Target, ribosome biogenesis factor YjgA from Methanobrevibacter (the chain may be one domain of it): MYYTDKINEYDDWISKSQKKRDSKKLNVFAEQIVDLRDNEFERIDFGEADFLKDELICAKKFKKNSQFEPFRRQMLHIERLLRSCDETLVSHLEEQVNFTISKKLANNTKFHRLEQLRNSLLTSDDYMQIVNKLSYSNESVDKNKLRQLIVKARDNKKTGNVNYSTELFRYLRDNILNDEAVKELLK
Starting binder, the first baseline: GPSPEQIEEIKKAYEKAQKFFEKLFLNRVKKEGLKGPELEELRKKYFAYFLRYAFFAAEVILEDN
Every structure and every binding outcome described here comes from a prediction model, not from a laboratory measurement.

## Trial 1: F56->L

Position 56 lies in the binder's helix 2. In the baseline, F56 packs against the target's R43, I44, Q96 and F99. The replacement keeps a nonpolar side chain but gives up the aromatic ring.

The mutant is inferior by the score, so F56 stays. L56 still packs on R43, I44 and Q96 but no longer reaches F99. Nearby, the binder's Y53 exchanges its contact with H92 for one with F99, and K45 gains a salt bridge with E48. The smaller side chain probably fills this patch less well in this version of the binder, and the gains nearby do not make up for it.

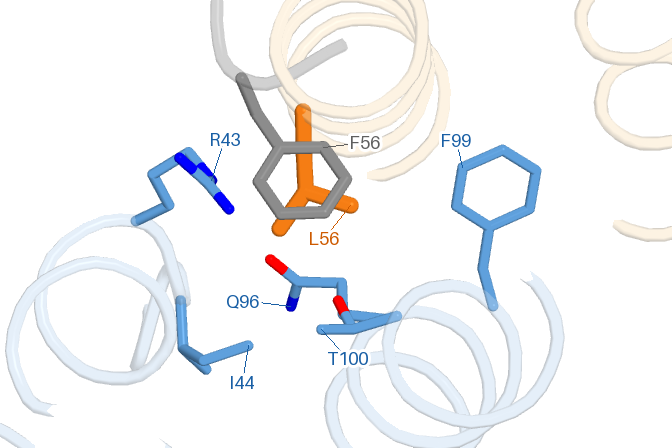
Close-up of F56->L, with the old side chain in gray, the new one in orange and the target's R43, I44, Q96, F99 and T100 in blue. Here and below, any dashes link polar atoms that lie close in one sampled model; the description keeps to bonds found in a majority of the models.

## Trial 2: E9->Q / Y49->N / F56->A / E63->Q

This mutant changes four contacting residues at once. In helix 1, E9 forms a salt bridge with the target's K103. In helix 2, E63 does the same with R43, Y49 hydrogen-bonds to E48 and packs on T88, L89 and H92, and F56 covers R43, I44, Q96 and F99. The replacements remove two negative charges and two aromatic rings.

The calculation strongly disfavors the combination, and the baseline is kept. The model finds no placement of this binder that can be trusted, so there are no new contacts to interpret. Losing charge and nonpolar surface together plausibly weakens the predicted interface, but the trial cannot say which replacement matters most.

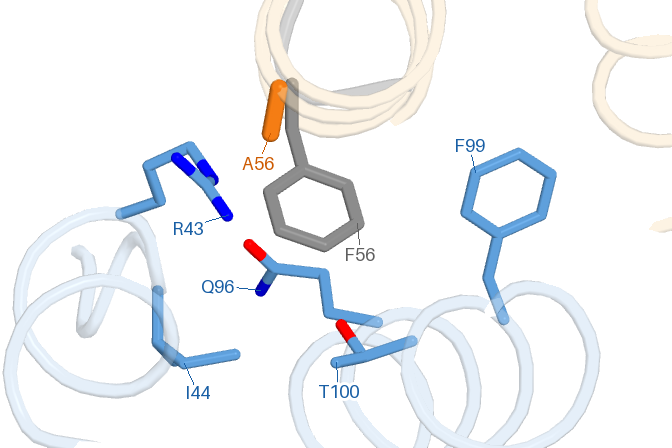
Close-up of F56->A, with the mutant laid onto the earlier design's pose and the target's R43, I44, Q96, F99 and T100 drawn.

## Trial 3: E59->K

E59 sits in helix 2, at the margin of the interface, where it only grazes the target's R43. The replacement reverses its charge from negative to positive.

Predicted binding is improved, and K59 is carried forward into the baseline. The new lysine makes no lasting contact with the target, and no other contact changes. The contacts therefore do not explain the gain.

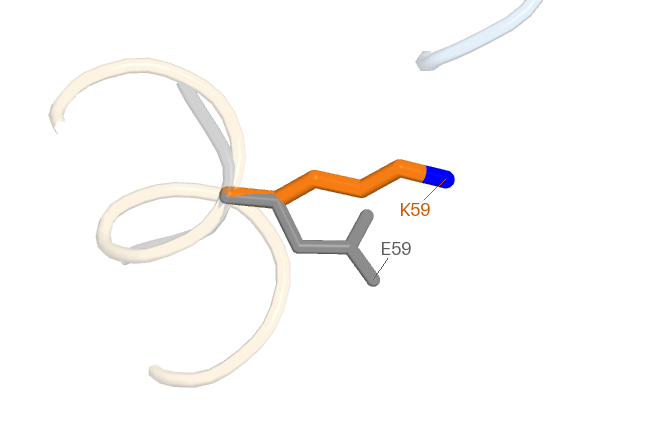
Close-up of E59->K, with the old binder laid onto the new pose; no target residue is close enough to be drawn.

## Trial 4: S3->T

S3 belongs to the loop that leads into helix 1 and has no stable contact with the target. Threonine keeps the hydroxyl and adds a methyl group.

The replacement is predicted to be harmless, leaving binding unchanged, and the baseline keeps S3. T3 does not touch the target either. Elsewhere, the binder's K31 picks up a salt bridge with the target's E87, with no visible benefit to the prediction.

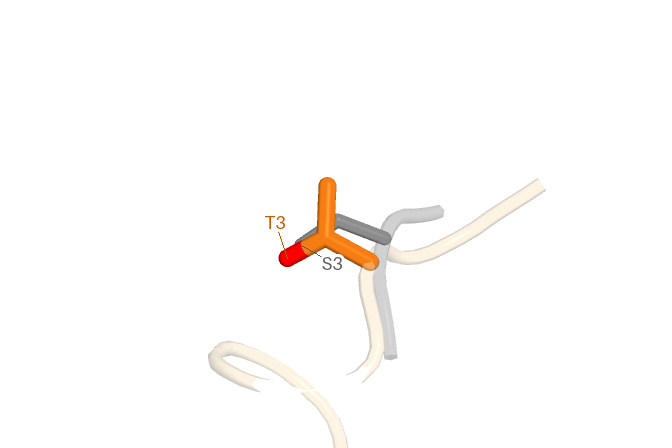
Close-up of S3->T; no target residue is close enough to be drawn.

## Trial 5: E9->Y / K23->Y / R52->I / E63->D

Three of these four positions carry salt bridges in the baseline: E9 with the target's K103, R52 with D45, and E63 with R43. K23, in helix 1, has no steady contact. Two replacements discard a charge that is in use, while E63->D keeps the negative charge on a shorter side chain.

Taken together, the four are predicted to be very harmful, and none is adopted. The binder again has no reliable predicted placement. The loss of charged pairs at positions 9 and 52 may contribute, but the effects cannot be separated.

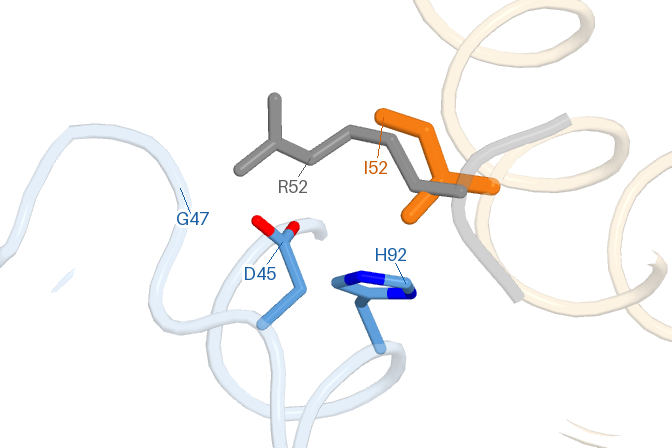
Close-up of R52->I, with the target's D45, G47 and H92 drawn.

## Trial 6: F20->A / L24->P / R52->K / V60->W

In helix 1, F20 packs on the target's E95 and L24 lightly touches S91. In helix 2, R52 pairs with D45 and V60 packs on F99. The mutant shrinks one side chain, puts a proline within a helix, swaps one positive residue for another and enlarges position 60 considerably.

It is far inferior by the score, and the baseline stands. Yet many contacts survive or even grow: A20 still meets E95, and W60 spreads over R43, F99, T100 and K103. K52, however, is only marginally in contact with D45 and H92. The contact list does not account for so large a drop. Proline is poorly suited to the middle of a helix, which makes L24->P a reasonable suspect, though it is not tested alone.

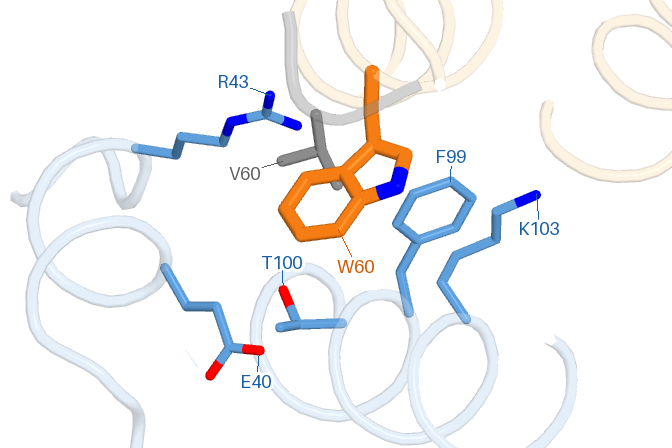
Close-up of V60->W, with the target's E40, R43, F99, T100 and K103 drawn.

## Trial 7: Y49->F

Y49, in helix 2, packs on the target's T88, L89 and H92. The replacement removes only the hydroxyl group and leaves the ring.

Predicted binding is unchanged, and Y49 remains in the baseline. F49 packs on the same three residues, which suggests that the ring matters more here than the hydroxyl.

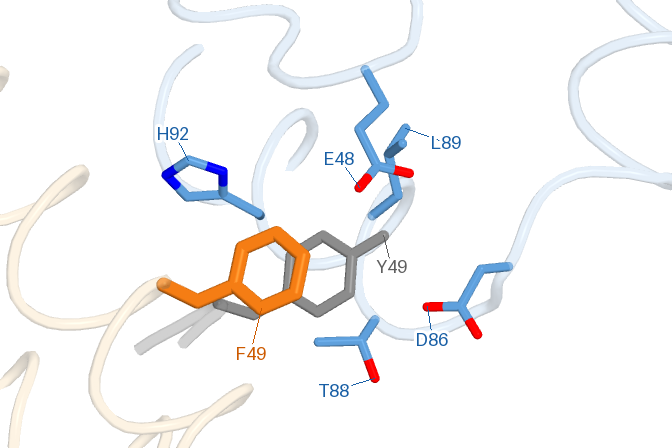
Close-up of Y49->F, with the target's E48, D86, T88, L89 and H92 drawn.

## Trial 8: E9->M / V60->D / I61->Y / D64->L

E9 pairs with the target's K103, V60 and I61 pack on F99, and D64, in the loop after helix 2, packs on K103. The mutant removes two negative charges, adds one at position 60 and places a larger aromatic residue at 61.

The calculation disfavors it by a wide margin, and nothing is carried forward. The binder moves to a different pose, in which D60 forms a salt bridge with R80 while M9, Y61 and L64 have no steady contact. A charge at position 60 is a poor match for the aromatic F99, which may help to displace the binder, but the other three replacements could contribute as well.

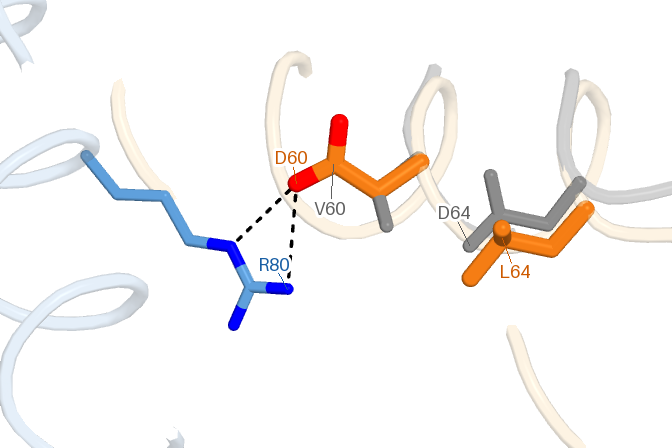
Close-up of V60->D / D64->L, with the old binder laid onto the new pose and the target's R80 drawn.

## Trial 9: F21->Y

F21 lies in helix 1 and packs on the target's H92. Tyrosine keeps the ring and adds a hydroxyl group.

The replacement is expected to enhance affinity, and Y21 joins the baseline. Y21 now hydrogen-bonds to H92, a polar interaction that phenylalanine's side chain cannot make and the likeliest source of the gain. K31 also pairs with E87, but the same pairing appears with S3->T without any improvement. R52 adds packing on D45, and Y53 loses its contact with H92.

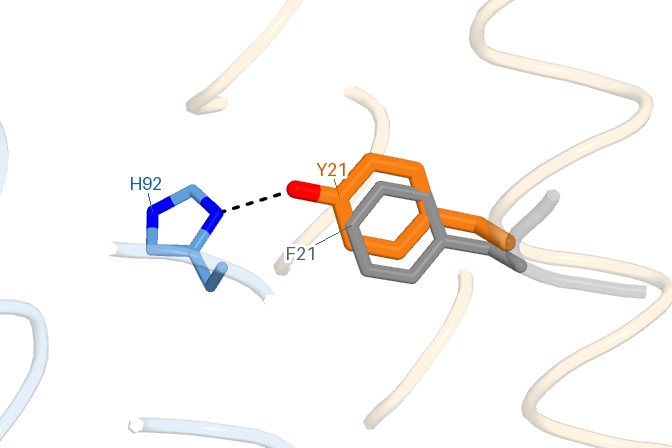
Close-up of F21->Y, with the target's H92 drawn.

## Trial 10: E5->V / F55->K / F56->L / V60->T

E5, near the start of helix 1, packs on the target's L177. F55 has no steady contact, F56 covers R43, I44, Q96 and F99, and V60 packs on R43 and F99. This mutant puts a nonpolar residue at 5, a charged one at 55, leucine once more at 56 and a small polar residue at 60.

The mutant is superior by the score, and all four replacements enter the baseline. V5 packs on D174, N175, I176 and L177, and its backbone hydrogen-bonds to the backbone of D174. The binder's S3, P4 and E8 add contacts with D174, S140 and L177 respectively. T60 hydrogen-bonds to R43 and packs on F99 and K103, while L56 again gives up F99 and K55 touches nothing steadily. D64 loses its contacts with K103 and N107. A nonpolar side chain beside I176 and L177 is a sensible match, but the gain belongs to the group.

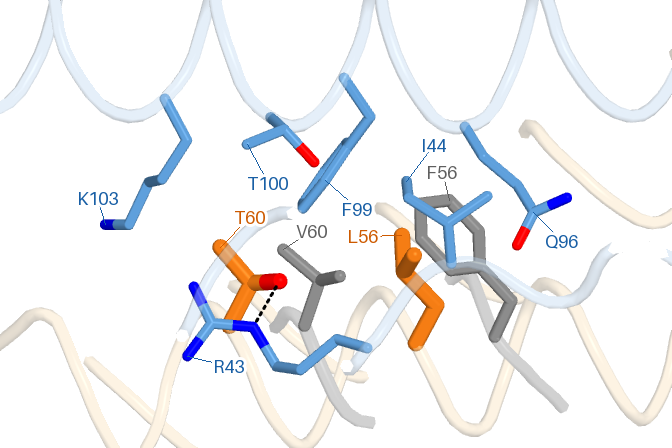
Close-up of F56->L / V60->T, with the target's R43, I44, Q96, F99, T100 and K103 drawn.

## Trial 11: F20->M

F20, in helix 1, packs on the target's E95. Methionine is also nonpolar, but it is flexible and has no ring.

The score barely distinguishes the two, and F20 is retained. M20 still packs on E95. Around it, R28 gains packing on E87 and K45 on T88, while K45 loses its salt bridge with E48 and the binder's E32 comes near the like-charged E87. Similar nonpolar bulk probably explains the tolerance.

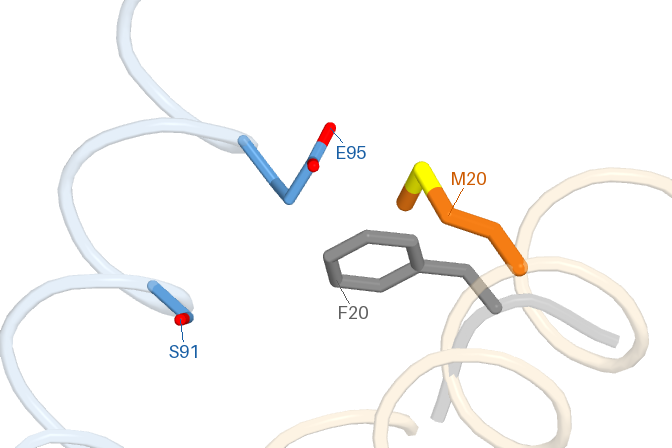
Close-up of F20->M, with the target's S91 and E95 drawn.

## Trial 12: R28->A

R28, in helix 1, forms a salt bridge with the target's D86 and a hydrogen bond to T88. Alanine can replace neither with its side chain.

Even so, predicted binding is unchanged, and the baseline keeps R28. A28 has no steady contact, and K45 also loses its salt bridge with E48. These polar contacts apparently add little net benefit in the model.

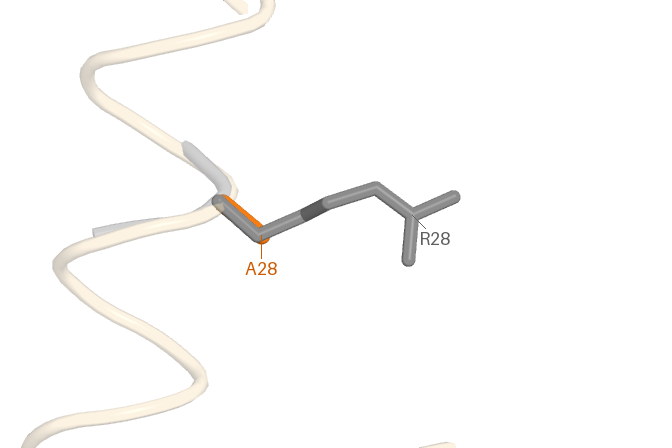
Close-up of R28->A, with the old binder laid onto the new pose; no target residue is close enough to be drawn.

## Trial 13: R52->S

R52, in helix 2, packs on the target's D45 and forms a salt bridge with it. Serine is much smaller and uncharged.

This replacement is predicted to be harmless but brings no gain, so R52 stays. S52 still packs on D45 and hydrogen-bonds to it. That remaining polar contact may be enough to offset the lost charge.

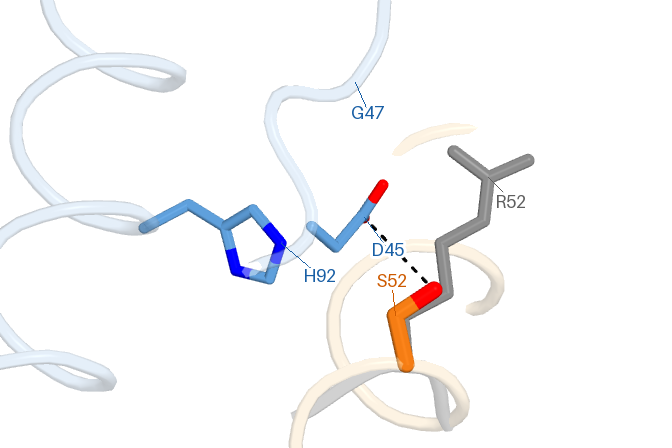
Close-up of R52->S, with the target's D45, G47 and H92 drawn.

## Trial 14: L56->F

This mutant restores the original residue at position 56, now in the newer baseline. There, L56 packs on the target's R43, I44 and Q96.

Leucine and phenylalanine come out level by the score, and L56 is kept. F56 regains F99, but Y53 loses its contact with that residue, T60 trades K103 for packing on R43, and K45 loses its salt bridge with E48. These exchanges may cancel out, and they show that the preference at 56 depends on its surroundings.

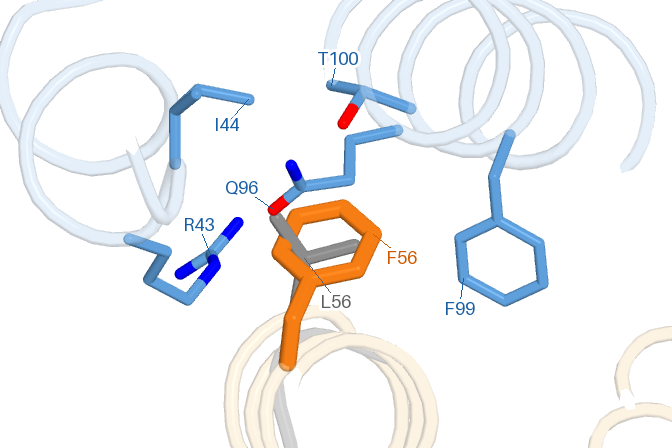
Close-up of L56->F, with the target's R43, I44, Q96, F99 and T100 drawn.

## Trial 15: Y21->F / R52->T / L56->I / E63->K

Y21 hydrogen-bonds to the target's H92 and packs on it, R52 pairs with D45, L56 packs on R43, I44 and Q96, and E63 forms a salt bridge with R43. Three of the replacements are fairly modest; E63->K reverses a charge.

The combination is expected to reduce affinity severely, and the baseline does not change. No dependable pose emerges. A lysine facing R43 would set like charges against each other, so E63->K is a plausible contributor, but it is not isolated.

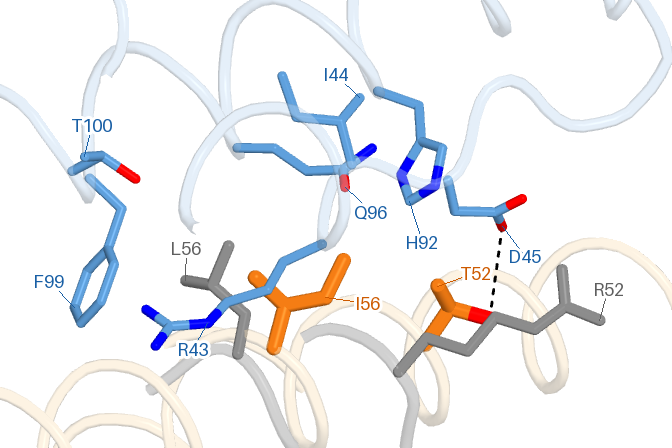
Close-up of R52->T / L56->I, with the target's R43, I44, D45, H92, Q96, F99 and T100 drawn.

## Trial 16: L56->K

L56 again packs on the target's R43, I44 and Q96. This single replacement puts a positive charge in its place.

It is predicted to be very harmful, and L56 stays. K56 touches R43 and D45 but loses I44 and Q96. T60 also loses its hydrogen bond to R43, while D64 gains a salt bridge with K103. A positive charge next to R43, in a spot that otherwise holds a nonpolar side chain, is the likely problem.

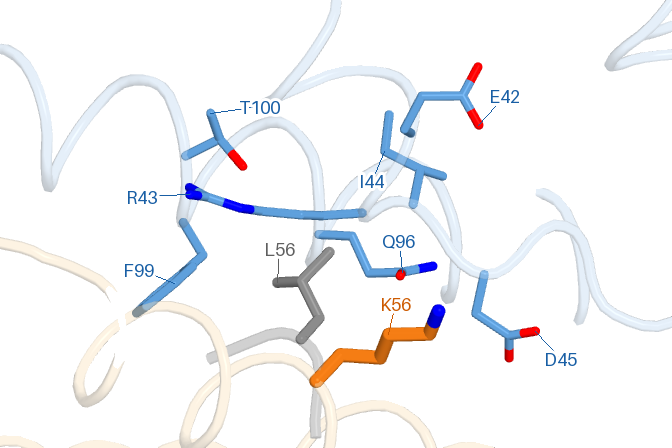
Close-up of L56->K, with the target's E42, R43, I44, D45, Q96, F99 and T100 drawn.

## The final design

The overall best is the mutant from trial 10, which is far superior to the starting binder by the score. It carries E5->V, F21->Y, F55->K, F56->L, E59->K and V60->T.

Final binder: GPSPVQIEEIKKAYEKAQKFYEKLFLNRVKKEGLKGPELEELRKKYFAYFLRYAKLAAKTILEDN

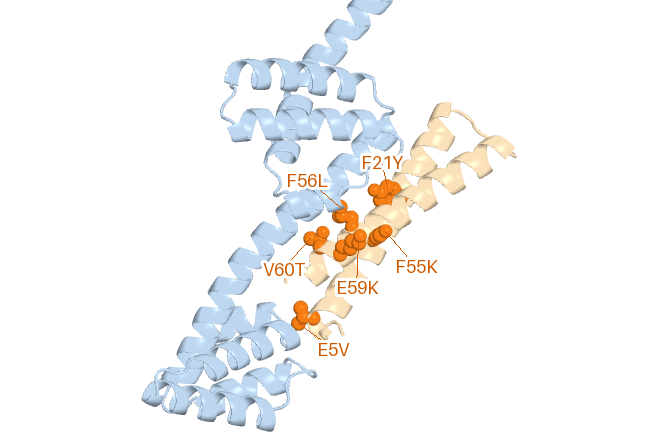
The whole final complex, with the target in pale blue, the binder in pale orange and the side chains that differ from the start shown as orange spheres.

## What this target wants from a binder

The predictions favor a nonpolar side chain at position 56, against the target's R43, I44 and Q96. Leucine and phenylalanine can both serve, depending on their surroundings, whereas lysine is strongly disfavored. Position 21 favors tyrosine, which can both pack on H92 and hydrogen-bond to it. Position 49 needs an aromatic ring over T88 and H92, with or without the hydroxyl, and position 20 accepts phenylalanine or methionine beside E95.

Valine at 5, near I176 and L177, and threonine at 60, near R43, F99 and K103, both belong to a favored group, so their separate worth is unknown. Lysine at 59 is favored on its own, for reasons the contacts do not reveal.

Acids at 9 and 63 sit well opposite K103 and R43, and keeping them is prudent. Every change there, however, comes within a disfavored combination, so their importance is not proven. The charges at 28 and 52 look less critical, since R28->A and R52->S are each harmless alone.

The clearest thing to avoid is a positive charge at 56. Proline within helix 1 and an acid at 60 are also doubtful, though neither is tested by itself.